# Mutating a minibinder against RecX

The target was the regulatory protein RecX from Gammaproteobacteria.

Target sequence: MSKSFRDLNSDLFDSKDSKFLDPKYARKKAMDFLALREYGQKELINKLRSKGFSDEVSSSVVERLTEDGLQNDSRFIESFIRSRIKQGKGQLKITQELEQKNLPSQSIFRALDNLDMNWLELAHEVRIKKFGNNLPADFNKKAKQIRFLQSRGFENEIIRKILN

Starting binder sequence: SLAKRLLELKNAVSASGRGVVSDETYRRAMELVEQVLDEVDDEEVRKHARELKRVLEEAHGRGKVPASIFNSPEYRKVKFSLQMYEEAQA

Here is the predicted structure of the unmutated complex.
Amino acid sequence: MSKSFRDLNSDLFDSKDSKFLDPKYARKKAMDFLALREYGQKELINKLRSKGFSDEVSSSVVERLTEDGLQNDSRFIESFIRSRIKQGKGQLKITQELEQKNLPSQSIFRALDNLDMNWLELAHEVRIKKFGNNLPADFNKKAKQIRFLQSRGFENEIIRKILN
Amino acid sequence: SLAKRLLELKNAVSASGRGVVSDETYRRAMELVEQVLDEVDDEEVRKHARELKRVLEEAHGRGKVPASIFNSPEYRKVKFSLQMYEEAQA
Repeated sequence: MSKSFRDLNSDLFDSKDSKFLDPKYARKKAMDFLALREYGQKELINKLRSKGFSDEVSSSVVERLTEDGLQNDSRFIESFIRSRIKQGKGQLKITQELEQKNLPSQSIFRALDNLDMNWLELAHEVRIKKFGNNLPADFNKKAKQIRFLQSRGFENEIIRKILN
Repeated sequence: SLAKRLLELKNAVSASGRGVVSDETYRRAMELVEQVLDEVDDEEVRKHARELKRVLEEAHGRGKVPASIFNSPEYRKVKFSLQMYEEAQA
């Protein structure tokens, strides 16, 4: 009639559904994700949830990975900043995107300060790639280049140094 | 543990904020990789360690070792495969 205690335990641990309650399996999956790139803590919790792990397992596993130093929001912020620089994004856009991910502004500003990035040089390279080497010949062309660099997230001080 | 030491090395590189690692950091990274190759039996971990060794030696031979290697797939594969190996040994 009813399954034996041993049979029920075997079914739980051997079934595909029981793996989503298993913290060891969740930890392995989280480390597989971390092997590909850095993750924010909230992002990694949500990633595990999207794979079918319960809220409790996902949170507890990732919080332990943070305690172990395997997940770290500061490393994620640095990695994110470097990735967006490669896409030609300026400091203001990068900050906005990280704030939209609910990361603290003080942590973002600290990471940007530590990076010691030459934003002027980056903005110059981005402008040349889009518009060519020559400076704009008239007001309308200059305004177009200003709007583009603003949309990429460069500070107005940086843009003035390039176009004035 | 070797995995912990690899993580500590990455954290030190990140804390420096510099784009190029020192010769001392390079030597410490190579010592850790060689220890993995000497002490770890798992072939997957050893494969990843050899690839990281190749990348470090190639960069060093070109005159500078970029800090970005410590965010590379080669580093991350060693770090996490070694972490899982060591956890299985405990």

All structures and outcomes described here were computed, and none was measured experimentally.

## Lys4 to Arg

Lys4, in the binder's first helix, had no steady contact with the target. The Arg mutant was predicted to perform like the starting design, which remained the template. Arg4 hydrogen-bonded to the backbone of target Asp68, apparently to little benefit.

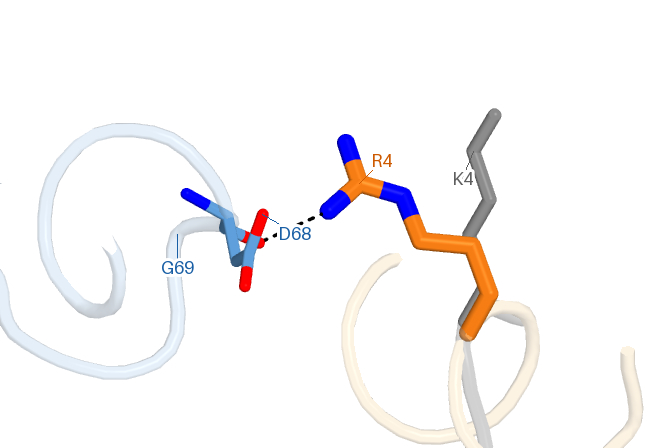
Lys4 to Arg beside target Asp68 and Gly69, with the old side chain gray, the new one orange and target residues blue. These views use one predicted model apiece and draw its polar contacts as dashes; the description keeps to bonds found in a majority of the models.

## Phe80 to Thr and Glu87 to Gln

In binder helix 5, Phe80 rested against target Met31, Leu34, Ala35 and Leu70, while Glu87 formed a salt bridge with target Arg27. Relative to the template, the pair of mutations seemed to strongly disfavor complex formation in the model. No reliable pose emerged. Losing the large hydrophobic ring, the charge or both could have been responsible.

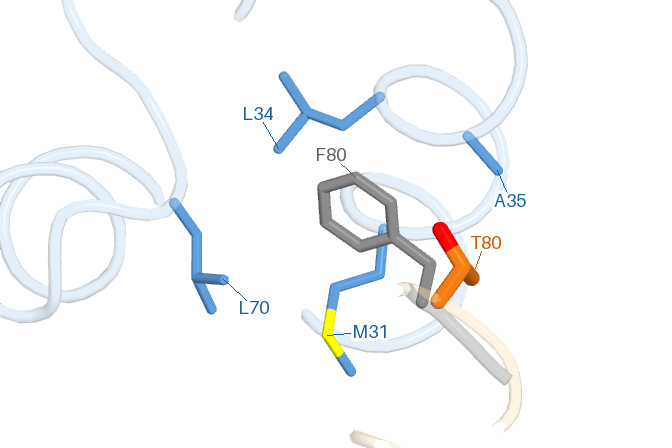
Phe80 to Thr, overlaid on the template's pose, with target Met31, Leu34, Ala35 and Leu70.

## Pro73 to Ala

Binder Pro73, also in helix 5, made no lasting target contact. With Ala in its place, predicted binding stayed about level, and the template was kept. Ala73 likewise stayed clear of the target, which probably explained the indifference.

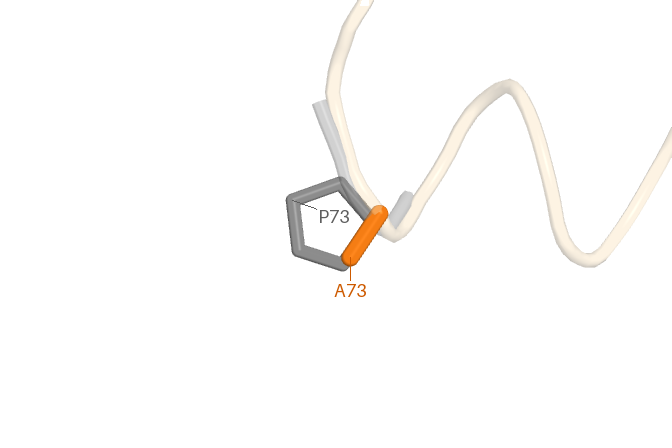
Pro73 to Ala, with no target residue near enough to draw.

## Gly19 to Asn

Gly19 lay in a binder loop, without a steady partner on the target. The Asn mutant was expected to bind more tightly than the template, and it became the new template. Asn19 just grazed target Arg82, while binder Lys10 lost its salt bridge to target Glu38. A polar amide can suit an arginine neighbor, but these contacts did not clearly explain the gain.

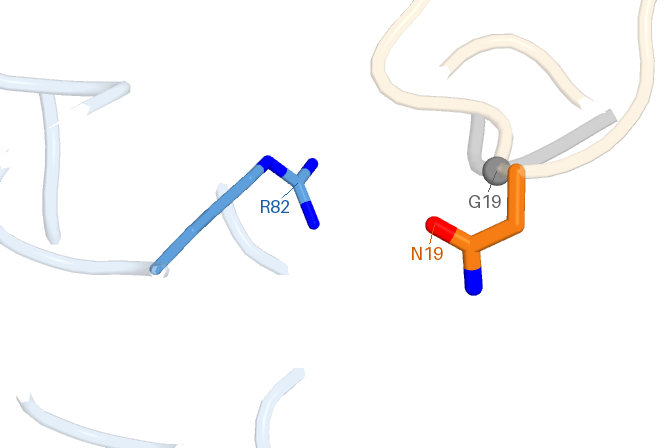
Gly19 to Asn beside target Arg82.

## Lys79 to Arg and Glu87 to Gln

On binder helix 5, Lys79 only brushed target Leu70, and Glu87 paired with target Arg27. This mutant was predicted to underperform the template by a wide margin, and its placement was uncertain. Because Lys to Arg preserves charge, the lost salt bridge was the likelier cause, although Gln87 was never tested alone.

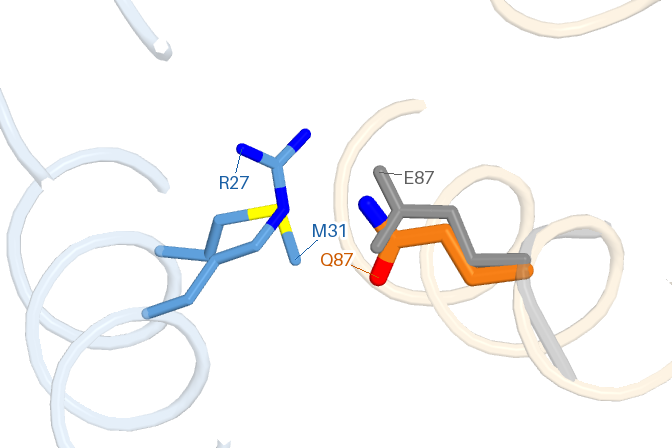
Glu87 to Gln, overlaid on the template's pose, with target Arg27 and Met31.

## Gln83 to Glu

Binder Gln83 lay against target Met31 and Leu70. In the model, Glu seemed to disfavor complex formation sharply, leaving no dependable pose. The two side chains are nearly the same shape, so the cost probably came from pressing a charge against hydrophobic residues.

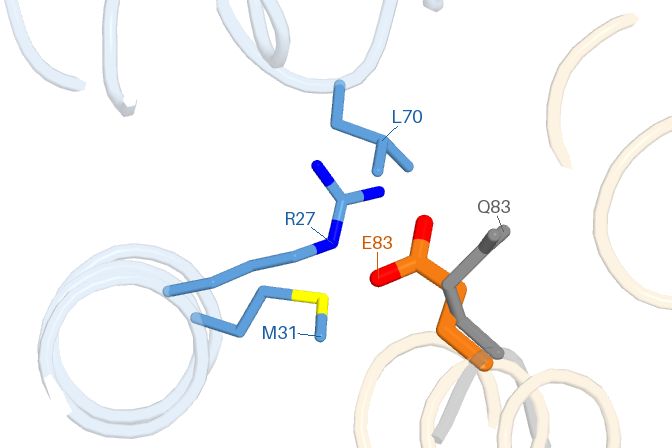
Gln83 to Glu, overlaid on the template's pose, with target Arg27, Met31 and Leu70.

## Phe80 to Tyr

Binder Phe80 covered the hydrophobic patch of target Met31, Leu34, Ala35 and Leu70. When it became Tyr, predicted binding stayed put, and the template retained Phe. Tyr80 kept that packing and added a hydrogen bond to the backbone of target Leu70. The shared aromatic ring appeared to matter more than the hydroxyl.

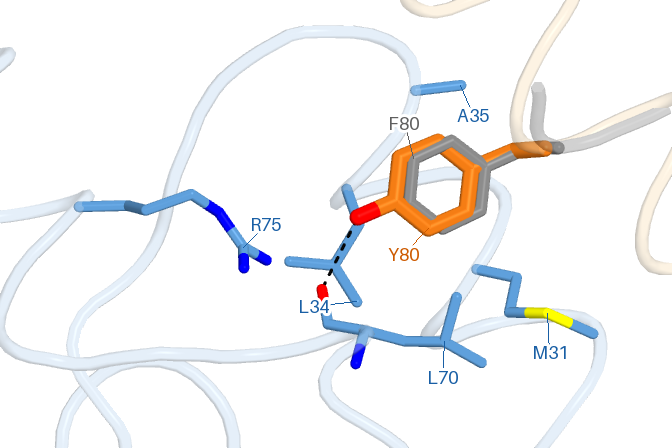
Phe80 to Tyr among target Met31, Leu34, Ala35, Leu70 and Arg75.

## Arg76 to Phe and Gln83 to Met

Arg76, in binder helix 5, hydrogen-bonded to the backbone of target Leu34 and Arg37, lay along Ala35, Arg37 and Glu38, and formed a salt bridge with Glu38. Binder Gln83 touched target Met31 and Leu70. The mutant was expected to bind far less tightly than the template, and it could not be placed with confidence. Phe could supply none of the arginine's polar interactions, a plausible cause, though Met83 may also have contributed.

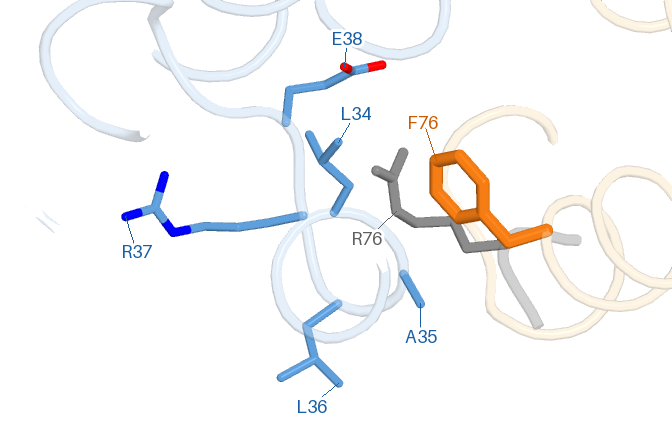
Arg76 to Phe beside target residues Leu34 through Glu38.

## Phe80 to Tyr and Met84 to Arg

Binder Phe80 sat on the hydrophobic patch, and Met84, one helical turn away, leaned on target Met31. The mutant was predicted to fall far short of the template, with no trustworthy pose. Since Tyr80 alone had been tolerated, the evidence pointed to Arg84. It probably replaced a hydrophobic contact with an unwelcome positive charge near target Lys28.

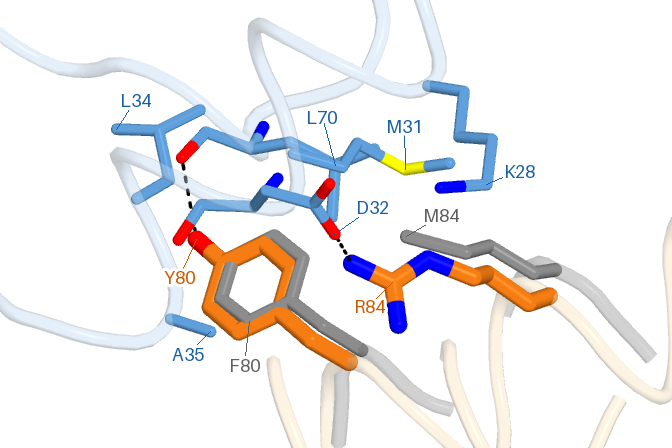
Phe80 to Tyr and Met84 to Arg, with target Lys28, Met31, Leu34, Ala35 and Leu70.

## Phe80 to Val and Glu87 to Asn

Binder Phe80 provided packing around target Met31, and Glu87 the salt bridge to target Arg27. Together, the mutations seemed to weigh heavily against the modelled complex, and no convincing pose was found. Val is hydrophobic but may have been too small for the patch, and Asn is shorter than Glu and uncharged. Their effects could not be separated.

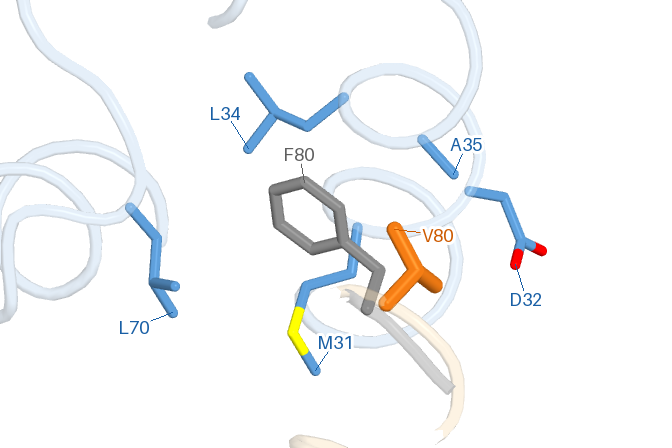
Phe80 to Val, overlaid on the template's pose, with target Met31, Asp32, Leu34, Ala35 and Leu70.

## Ser68 to Glu

Ser68, in binder helix 4, had no stable target contact. With Glu there, predicted binding went up, and this mutant became the template. Glu68 formed a salt bridge with target Lys86, probably helped by its greater reach as well as its charge.

Other contacts appeared too. Binder Lys10 paired with target Glu78, while the backbones of binder Ser14 and Gly17 hydrogen-bonded to target Asn114 and the Asp116 backbone, respectively. The benefit may therefore have been spread across the interface.

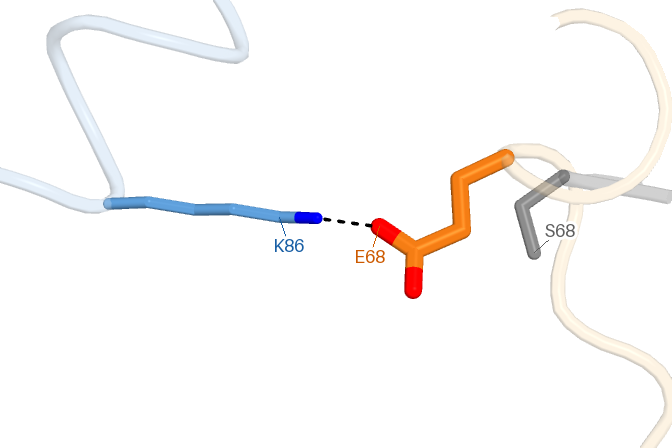
Ser68 to Glu beside target Lys86.

## Glu68 to Thr and Glu87 to Met

Binder Glu68 and Glu87 formed salt bridges with target Lys86 and Arg27, respectively. The mutant was expected to bind much less tightly than the template. It took a different pose, in which Thr68 had no steady partner and Met87 lay against target Ile85, Lys86 and Leu115, with a backbone hydrogen bond to Lys86. Removing both charges may have released the original arrangement, but neither mutation could be blamed alone.

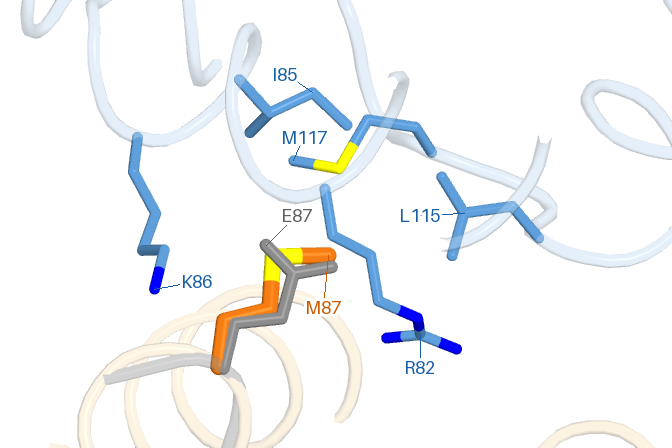
Glu87 to Met, with the old binder overlaid on the new pose, near target Arg82, Ile85, Lys86, Leu115 and Met117.

## Ser14 to His and Ala15 to Glu

In binder helix 1, Ser14 hydrogen-bonded to target Glu78 and, through its backbone, to target Asn114, which Ala15 scarcely reached. The mutant was predicted to outperform the template and replaced it.

His14 hydrogen-bonded to target Ser74 and Glu78 and nestled against both, as well as Arg75. The backbone of Glu15 now bonded to Asn114. Binder Gly17 gained a backbone hydrogen bond to target Arg82, while Lys10 lost its bridge to Glu78. A larger polar ring plausibly suited this surface, although neither mutation was tested separately.

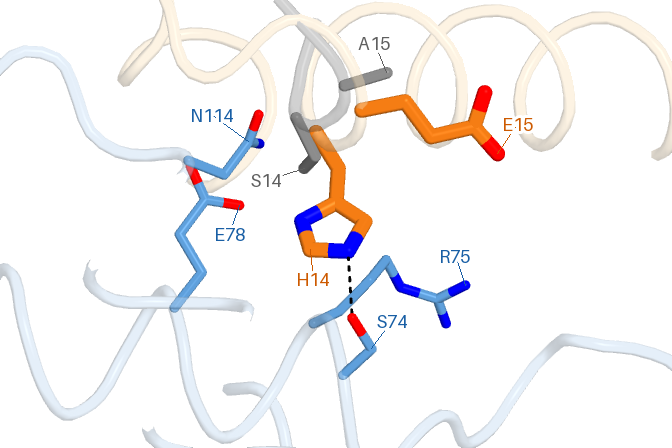
Ser14 to His and Ala15 to Glu, with target Ser74, Arg75, Glu78 and Asn114.

## Lys10 to Arg

Lys10, in binder helix 1, lay against target Arg75. Relative to the template, Arg seemed to strongly disfavor the predicted complex. Arg10 kept the packing and even formed a salt bridge with target Glu38, but its positive charge sat close to Arg75. Repulsion may have outweighed the bridge, though Lys is also positive, so the contacts did not fully explain the loss.

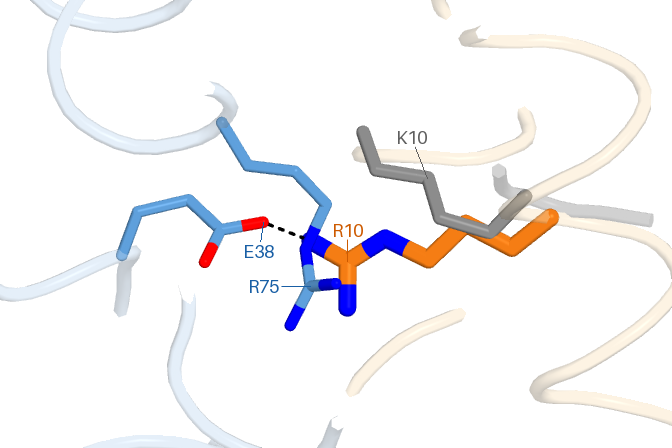
Lys10 to Arg beside target Glu38 and Arg75.

## Lys10 to Ser

The template still had Lys10 resting on target Arg75. With Ser substituted, predicted binding dropped steeply. Ser10 made no steady contact, and hydrogen bonds from binder Glu15, Gly17 and Asn71 to target Asn114, Arg82 and Ser79, respectively, disappeared. Taken with the Arg mutant, this suggested that the site needed lysine's long, slender chain, with Ser too short and Arg perhaps too bulky at its charged tip.

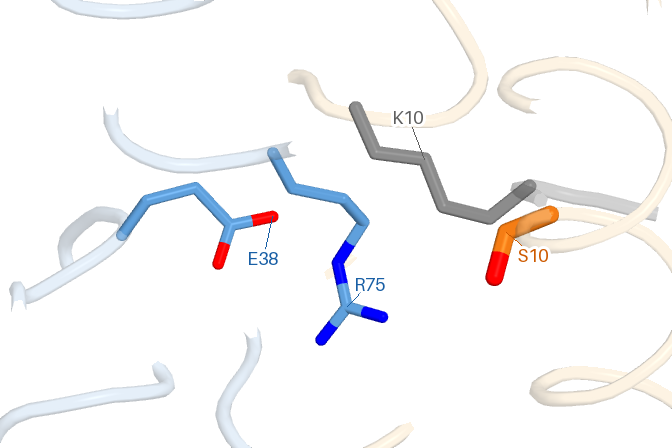
Lys10 to Ser beside target Glu38 and Arg75.

## The final design and the target's preferences

The best design carried Ser14 to His, Ala15 to Glu, Gly19 to Asn and Ser68 to Glu. It was predicted to bind far better than the starting design, with a confidently modelled interface.

Final binder sequence: SLAKRLLELKNAVHESGRNVVSDETYRRAMELVEQVLDEVDDEEVRKHARELKRVLEEAHGRGKVPAEIFNSPEYRKVKFSLQMYEEAQA

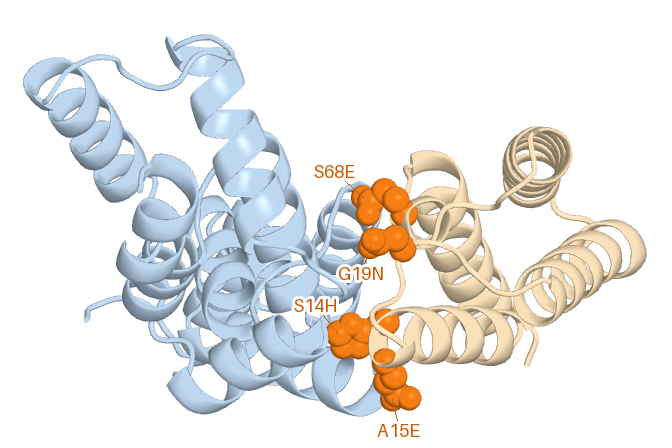
The final complex, with the target pale blue, the binder pale orange and side chains that differ from the start as orange spheres.

The predictions favored preserving binder helix 5. This meant an aromatic ring at position 80, neutral Gln83 and hydrophobic Met84 over the patch around target Met31. On either side, Arg76 held target Glu38 and the nearby backbone, and Glu87 paired with target Arg27. Support for those charged residues, and against small side chains at 80, came only from double mutants.

Elsewhere, the predictions favored Lys10 against target Arg75, His14 near target Ser74 and Glu78 (introduced together with Glu15), and Asn19, which ultimately hydrogen-bonded to target Arg82. Glu68 was also favored, although its bridge to target Lys86 was not among the final design's steady contacts.

The changes to avoid, by these predictions, were Glu at binder position 83, Arg at 84, and Arg or Ser at 10. An added hydrogen bond or salt bridge did not by itself ensure better predicted binding.